# Tuning a minibinder against a RelE/ParE family toxin

The target, a type II toxin-antitoxin system RelE/ParE family toxin: MSKSLNIRNFRDTWLEDFFERATPHRKIPADIHTALARKLDIINAAVSHRDLRSPPGNRYEELTGKLQEYSSIRVNKQYRLIFKWVNGKAEDVYLDPHIY

The starting minibinder, 93 residues long: MLIIFKIKDYIVFALLNLGGKLPWIEIDHKDKEKLEKIAKLLKKKAESMSVSISIEDNGNGYYYLVVEAKSLKNGEEEMKFLLKIFLEEVKKE

The two are predicted to dock like this:
Amino acid sequence: MSKSLNIRNFRDTWLEDFFERATPHRKIPADIHTALARKLDIINAAVSHRDLRSPPGNRYEELTGKLQEYSSIRVNKQYRLIFKWVNGKAEDVYLDPHIY
Amino acid sequence: MLIIFKIKDYIVFALLNLGGKLPWIEIDHKDKEKLEKIAKLLKKKAESMSVSISIEDNGNGYYYLVVEAKSLKNGEEEMKFLLKIFLEEVKKE
């Protein structure tokens, strides 16, 4: 399989703009820009969700309850990226400012 | 291309050869002091490079040595060189 664009879509257009063009936005603190870009690169480059489980810094989790079918990886101690896997691609990717 | 491998209990991730994206290397380990030793070596080797080198954590018992290119111009070659330096150093362990 060639390198693929693994992110099919984002929940928020400002996160897509950040991913594609590094466009700042008020909901993206400046001090997380480099970490966020790196984590989005990981999601976009992953061949399968197993690639996301290997980095312990991702703290990959499959979520429950209202977020059933969603997964998360940590950006830092305060932010995570939440997305779901659909047919081998990441969909509805969004930045969540949640500590716990 | 995302490169993933393990050596001597280090877990290594690298994003290389993906045009338009700044390349980076992440090296994860439970022992912060080992990562600090490596970071000091890489900083010395990178004195003339446009890269950032830092150690992060998010509370799960691992630390992450992150090496990031600041520009696309020589970033790929610089990351590959620094990865080689890391590999040579850890083989001594």
């Amino acid at each position: 399989m060639s390198k693929s664009l693994n992110i099919r879509n984002f929940r928020d257009t400002w996160l897509e703009d950040f991913f594609e063009r590094a466009t700042p936005h008020r909901k993206i603190p400046a001090d997380i820009h480099t970490a966020l870009a790196r984590k989005l690169d990981i999601i976009n480059a992953a061949v399968s969700h197993r690639d996301l489980r290997s980095p312990p810094g991702n703290r990959y989790e499959e979520l429950t309850g209202k977020l059933q079918e969603y997964s998360s990886i940590r950006v830092n101690k305060q932010y995570r990226l939440i997305f779901k896997w659909v047919n081998g691609k990441a969909e509805d990717v969004y930045l969540d400012p949640h500590i716990y | 291309m995302l490169i993933i491998f393990k050596i001597k209990d280090y877990i290594v991730f690298a994003l290389l050869n993906l045009g338009g994206k700044l390349p980076w290397i992440e090296i994860d380990h439970k022992d912060k002091e080992k990562l600090e030793k490596i970071a000091k070596l890489l900083k010395k080797k990178a004195e003339s490079m446009s890269v950032s080198i830092s150690i992060e954590d998010n509370g799960n018992g691992y630390y992450y040595l992150v090496v990031e290119a600041k520009s696309l111009k020589n970033g790929e070659e610089e990351m590959k060189f620094l990865l080689k330096i890391f590999l040579e150093e850890v083989k001594k362990e």

The site was mostly helical. On the target, charged Arg38, Lys39 and Asp41 lay beside nonpolar Ile42 and Ala45, with Phe19 and the stretch from Asp51 to Arg59 extending the surface. The binder faced it with five strands and their loops.

All structures and outcomes here reflect a computational view of the interface, and none was measured in a lab. Each design was made from, and compared with, the reference: the best design so far, initially the starting sequence. Residues belong to the binder unless marked as the target's.

## 1. Glu56 to Arg

Glu56, on strand 4, formed a salt bridge with target Arg38. The Arg variant, set against the reference, was predicted to bind about equally well and was not kept. Arg56 found no steady partner, suggesting that this bridge was dispensable.

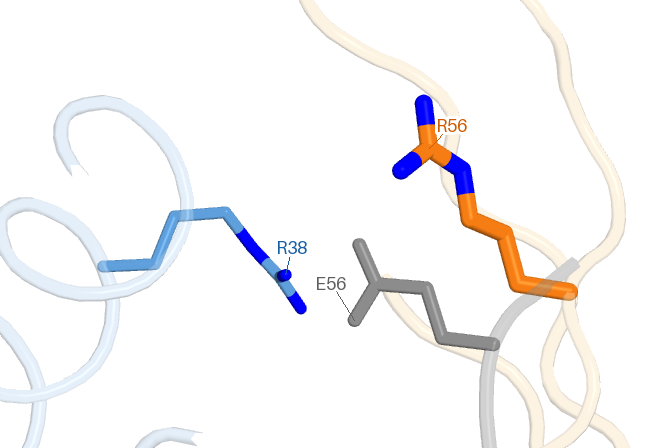
Glu56 to Arg near target Arg38, with the old side chain gray, the new one orange and the target blue. Only one of the repeated predictions is pictured each time, with dashes for its possible hydrogen bonds; only those that persist from model to model count as bonds in the text.

## 2. Phe13 to Leu

Phe13, on strand 2, rested against target Ser54 and Pro55. Modeling suggested that, with Leu here, the binder gained a great deal of affinity, and this design became the reference.

Leu13 touched target Ile42 and Pro55, and the binder shifted, bringing Leu2 against target Ile42. The smaller, branched side chain may have let the sheet settle better onto this nonpolar patch.

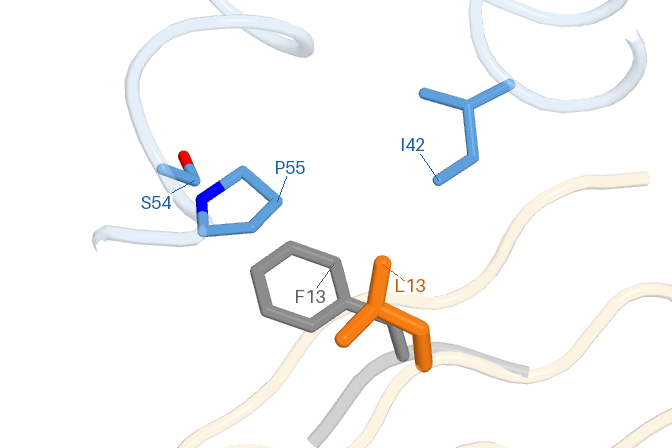
Phe13 to Leu with target Ile42, Ser54 and Pro55.

## 3. Leu15 to Arg

Leu15, on strand 2, lay against target Asp41. The predicted outcome of changing it to Arg was a loss of binding, so Leu stayed. Arg15 formed a salt bridge with target Asp41 while Lys21 lost its own, so the two positive groups may have competed for one carboxylate.

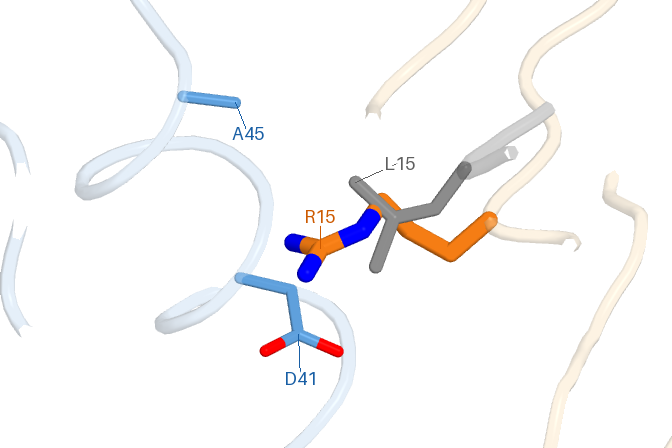
Leu15 to Arg with target Asp41 and Ala45.

## 4. Asn58 to Asp

Asn58, in a loop, touched target Asn76. The Asp variant was computed to be roughly equivalent to the reference and was set aside. Asp58 only grazed target Gly57 and Lys77, so its new charge apparently found little use.

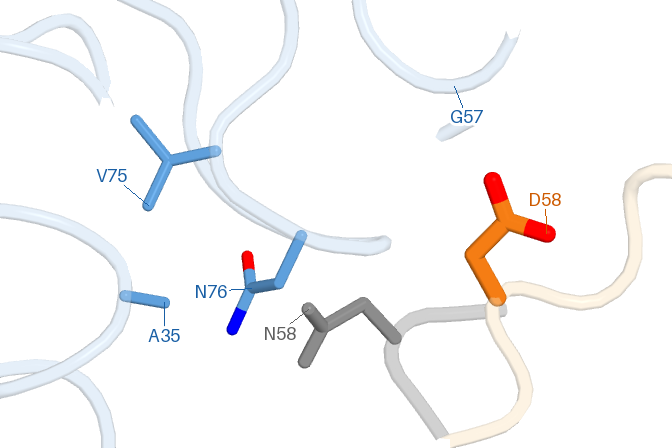
Asn58 to Asp with target Ala35, Gly57, Val75 and Asn76.

## 5. Glu68 to Gln

Glu68, on strand 5, made only glancing contact with target Thr34 and Arg38. Modeling suggested that the binder retained its affinity with Gln, and the reference stood. Gln68 settled against target Thr34. Removing a charge that was hardly engaged probably cost little.

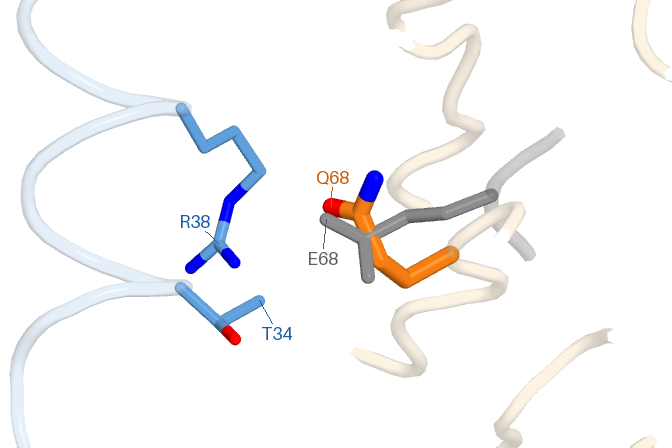
Glu68 to Gln beside target Thr34 and Arg38.

## 6. Trp24 to Phe

Trp24, on strand 3, lay across target Arg38, Asp41 and Ile42 and hydrogen-bonded to the aspartate. The computed outcome of changing it to Phe was a gain in binding, and the change was carried forward.

Phe24 kept contact with target Arg38 and Ile42 without that hydrogen bond, while Lys21 regained a bond to the backbone of target Phe19. The smaller ring may have fitted the helix more comfortably.

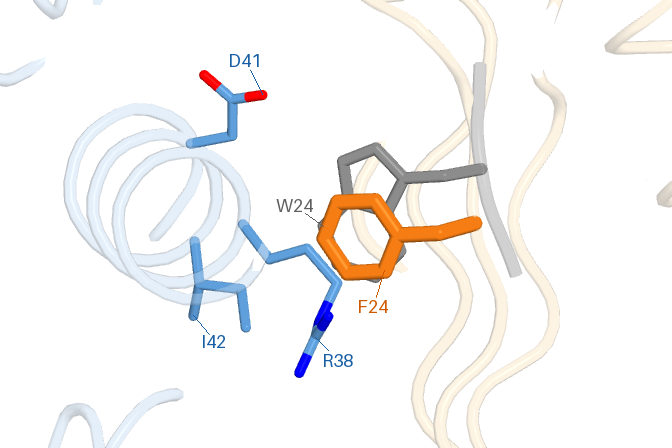
Trp24 to Phe with target Arg38, Asp41 and Ile42.

## 7. Lys21 to Arg

From a loop, Lys21 bonded to the backbone of target Phe19 and formed a salt bridge with target Asp41. The Arg variant was predicted to be a stronger binder than the reference and replaced it. Arg21 kept both interactions and also leaned on target Phe19. Its broad, flat guanidinium group probably served both partners more easily.

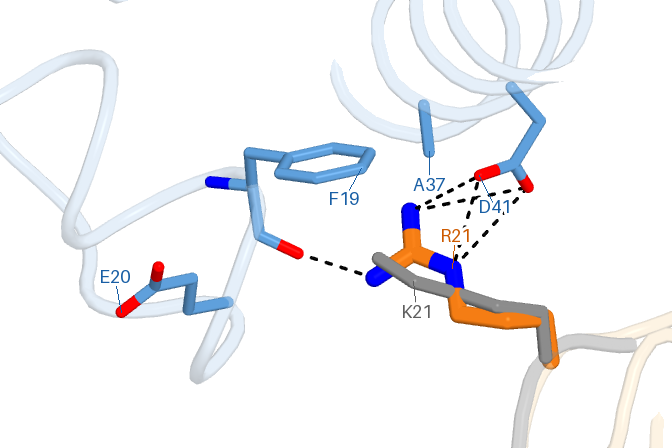
Lys21 to Arg with target Phe19, Glu20, Ala37 and Asp41.

## 8. Phe24 to Met

In the new reference, Phe24 touched target Arg38, Asp41 and Ile42. Modeling suggested that, upon the change to Met, the binder lost much of its affinity, so Phe stayed. Met24 reached only target Arg38. A flexible chain apparently could not cover the helix as a flat ring did.

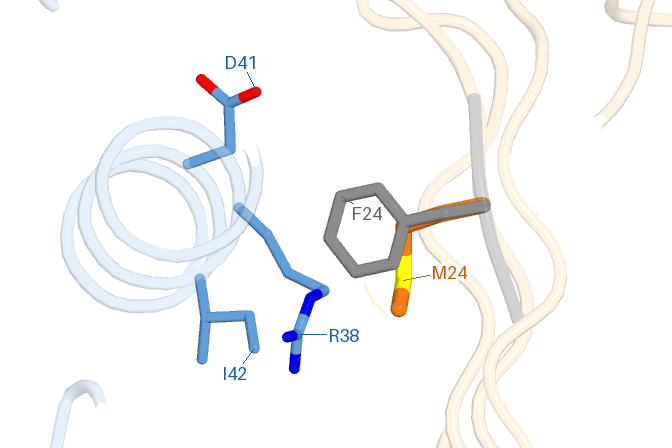
Phe24 to Met with target Arg38, Asp41 and Ile42.

## 9. Phe24 to His

The same Phe24, spanning target Arg38, Asp41 and Ile42, was changed to His. The predicted outcome was a loss of binding, milder than with Met, and the reference remained. His24 also touched only target Arg38. Its ring was probably too small and polar to cover target Ile42.

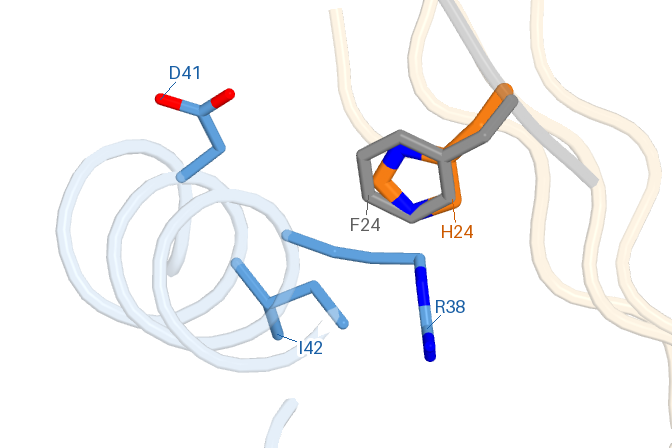
Phe24 to His with target Arg38, Asp41 and Ile42.

## 10. Glu26 to Ile

Glu26, on strand 3, formed salt bridges with target Arg38 and Lys39. Set against the reference, the Ile variant was a far weaker binder in the prediction and was dropped. Ile26 merely brushed target Arg38, Ile42 and Pro55. The likely cost was facing a positive patch with a side chain unable to balance its charge.

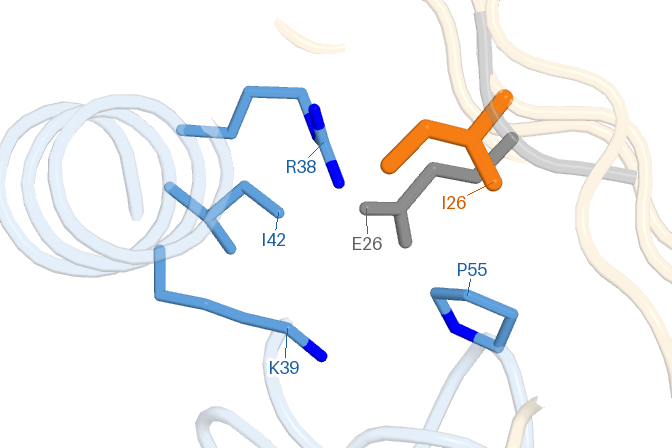
Glu26 to Ile with target Arg38, Lys39, Ile42 and Pro55.

## 11. Ile11 to Tyr and Phe24 to Met

Ile11, on strand 2, touched target Pro56, while Phe24 covered target Arg38, Asp41 and Ile42. Modeling suggested that, with Tyr11 and Met24 together, affinity fell sharply, and neither was kept.

Tyr11 still met target Pro56, but Met24 again reached only target Arg38. Met24 alone had caused a large predicted loss and could explain this one, leaving the effect of Tyr11 unknown.

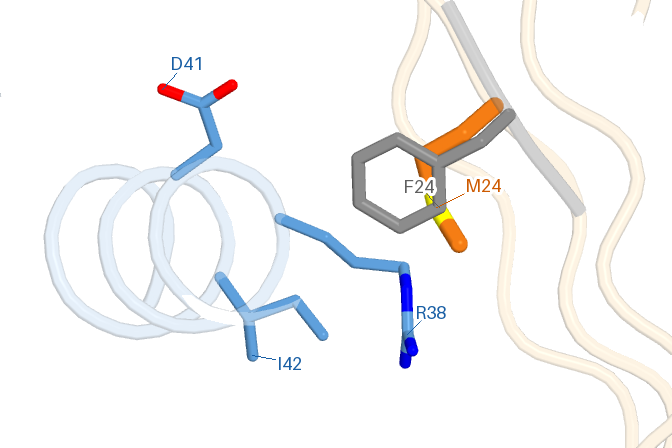
Phe24 to Met, one of the paired changes, with target Arg38, Asp41 and Ile42.

## 12. Leu2 to Tyr

Leu2, on strand 1, sat against target Ala45 and Asp51. The modeled outcome of changing it to Tyr was weaker binding, so Leu remained.

Tyr2 kept both contacts and added a hydrogen bond to the backbone of target Asp51. However, Leu15 parted from target Ala45, and Glu26 from target Lys39. The bulkier ring may have disturbed how the sheet sat.

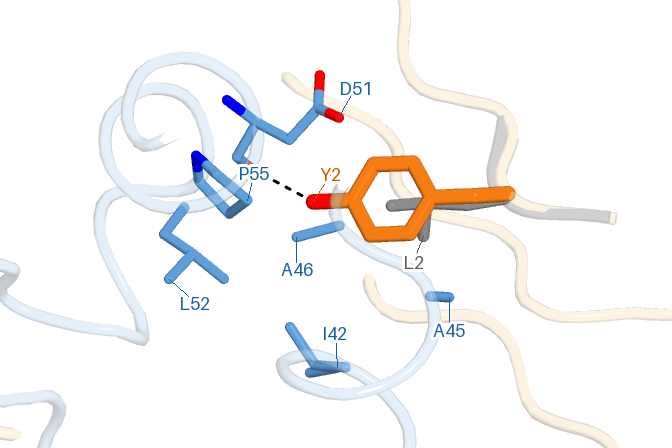
Leu2 to Tyr with target Ile42, Ala45, Ala46, Asp51, Leu52 and Pro55.

## 13. Tyr62 to Phe

Tyr62, on strand 5, rested on target Pro56. The Phe variant was predicted to bind about as well as the reference and was not adopted. Phe62 made the same contact, suggesting that the hydroxyl contributed little.

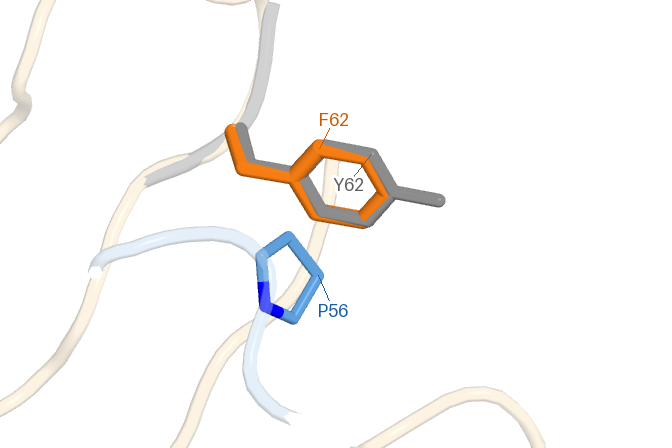
Tyr62 to Phe beside target Pro56.

## 14. Leu15 to Arg

Leu15 now touched target Asp41 and Ala45, in a reference carrying Arg21 and Phe24. Modeling suggested that, with Arg15 in this setting, the binder lost affinity heavily, and the change was discarded.

Arg15 again bridged to target Asp41 but missed target Ala45. Arg21 kept its bridge, so competition alone seemed insufficient. Both Arg15 designs were consistent with a preference for a compact nonpolar side chain here.

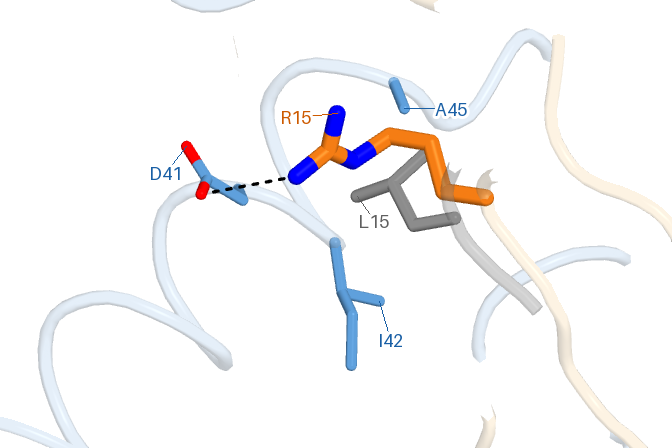
Leu15 to Arg with target Asp41, Ile42 and Ala45.

## 15. Val66 to Gln

Val66, on strand 5, pressed against target Arg38. The predicted outcome of changing it to Gln was a large loss of binding, so Val stayed. Gln66 scarcely reached target Arg38, and Glu26 lost its bridges to target Arg38 and Lys39. Valine may have helped hold the arginine in position for charge pairing.

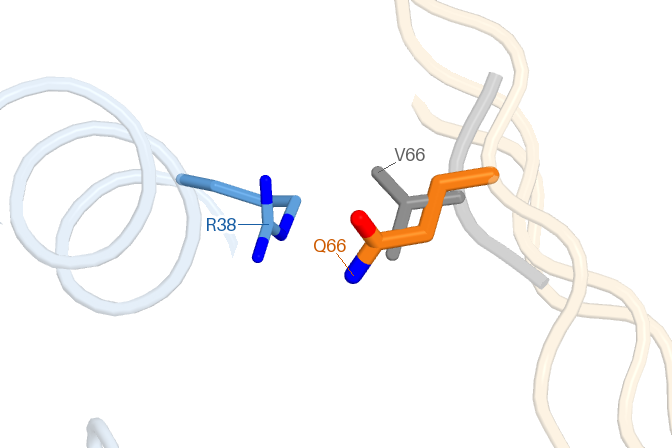
Val66 to Gln beside target Arg38.

## 16. Tyr64 to Thr and Glu68 to Gln

On strand 5, Tyr64 touched target Gly57, and Glu68 now formed a salt bridge with target Arg38. The variant with Thr64 and Gln68 was computed to be a stronger binder and became the reference.

Thr64 hardly met target Gly57, while Gln68 lay against target Thr34 and hydrogen-bonded to target Arg38. Asp57 and Asn58 traded earlier contacts for hydrogen bonds to target Arg74, perhaps because the smaller Thr gave them room. Gln68 alone had made little difference on an earlier reference, and Thr64 was never tried alone, so neither could take sole credit.

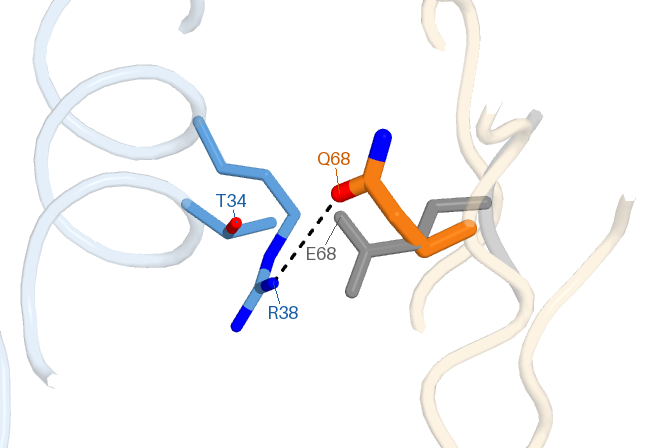
Glu68 to Gln, one of the paired changes, with target Thr34 and Arg38.

## What this target wants from a binder

Design 16 was the best overall, predicted to bind far better than the start. It carried Phe13 to Leu, Lys21 to Arg, Trp24 to Phe, Tyr64 to Thr and Glu68 to Gln.

Its sequence: MLIIFKIKDYIVLALLNLGGRLPFIEIDHKDKEKLEKIAKLLKKKAESMSVSISIEDNGNGYYTLVVQAKSLKNGEEEMKFLLKIFLEEVKKE

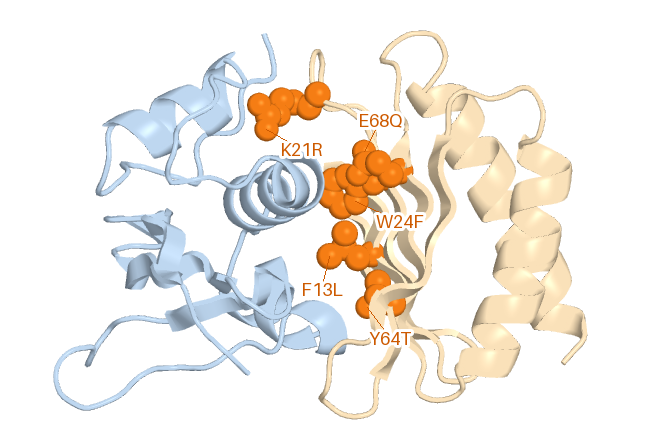
The whole final complex, with the target pale blue, the binder pale orange and the side chains that differ from the start as orange spheres.

The predictions favored moderately sized nonpolar side chains across the sheet: Leu13 against target Ile42 and Pro55, Leu2 and Leu15 around target Ala45, and Phe24 over target Arg38 and Ile42. They also favored Arg21 linking target Phe19 and Asp41, acidic Glu26 facing target Arg38 and Lys39, and small, nonpolar Val66 against target Arg38. Thr64 and Gln68 were favored as a pair, while positions 56, 58 and 62 tolerated the changes tried.

The predictions argued against the aromatic rings tried at positions 2 and 13, Arg at 15, a flexible or small polar side chain at 24, Ile at 26 and Gln at 66. A new hydrogen bond or salt bridge was not enough by itself: Tyr2 and Arg15 each made one, yet lowered predicted binding as other contacts gave way.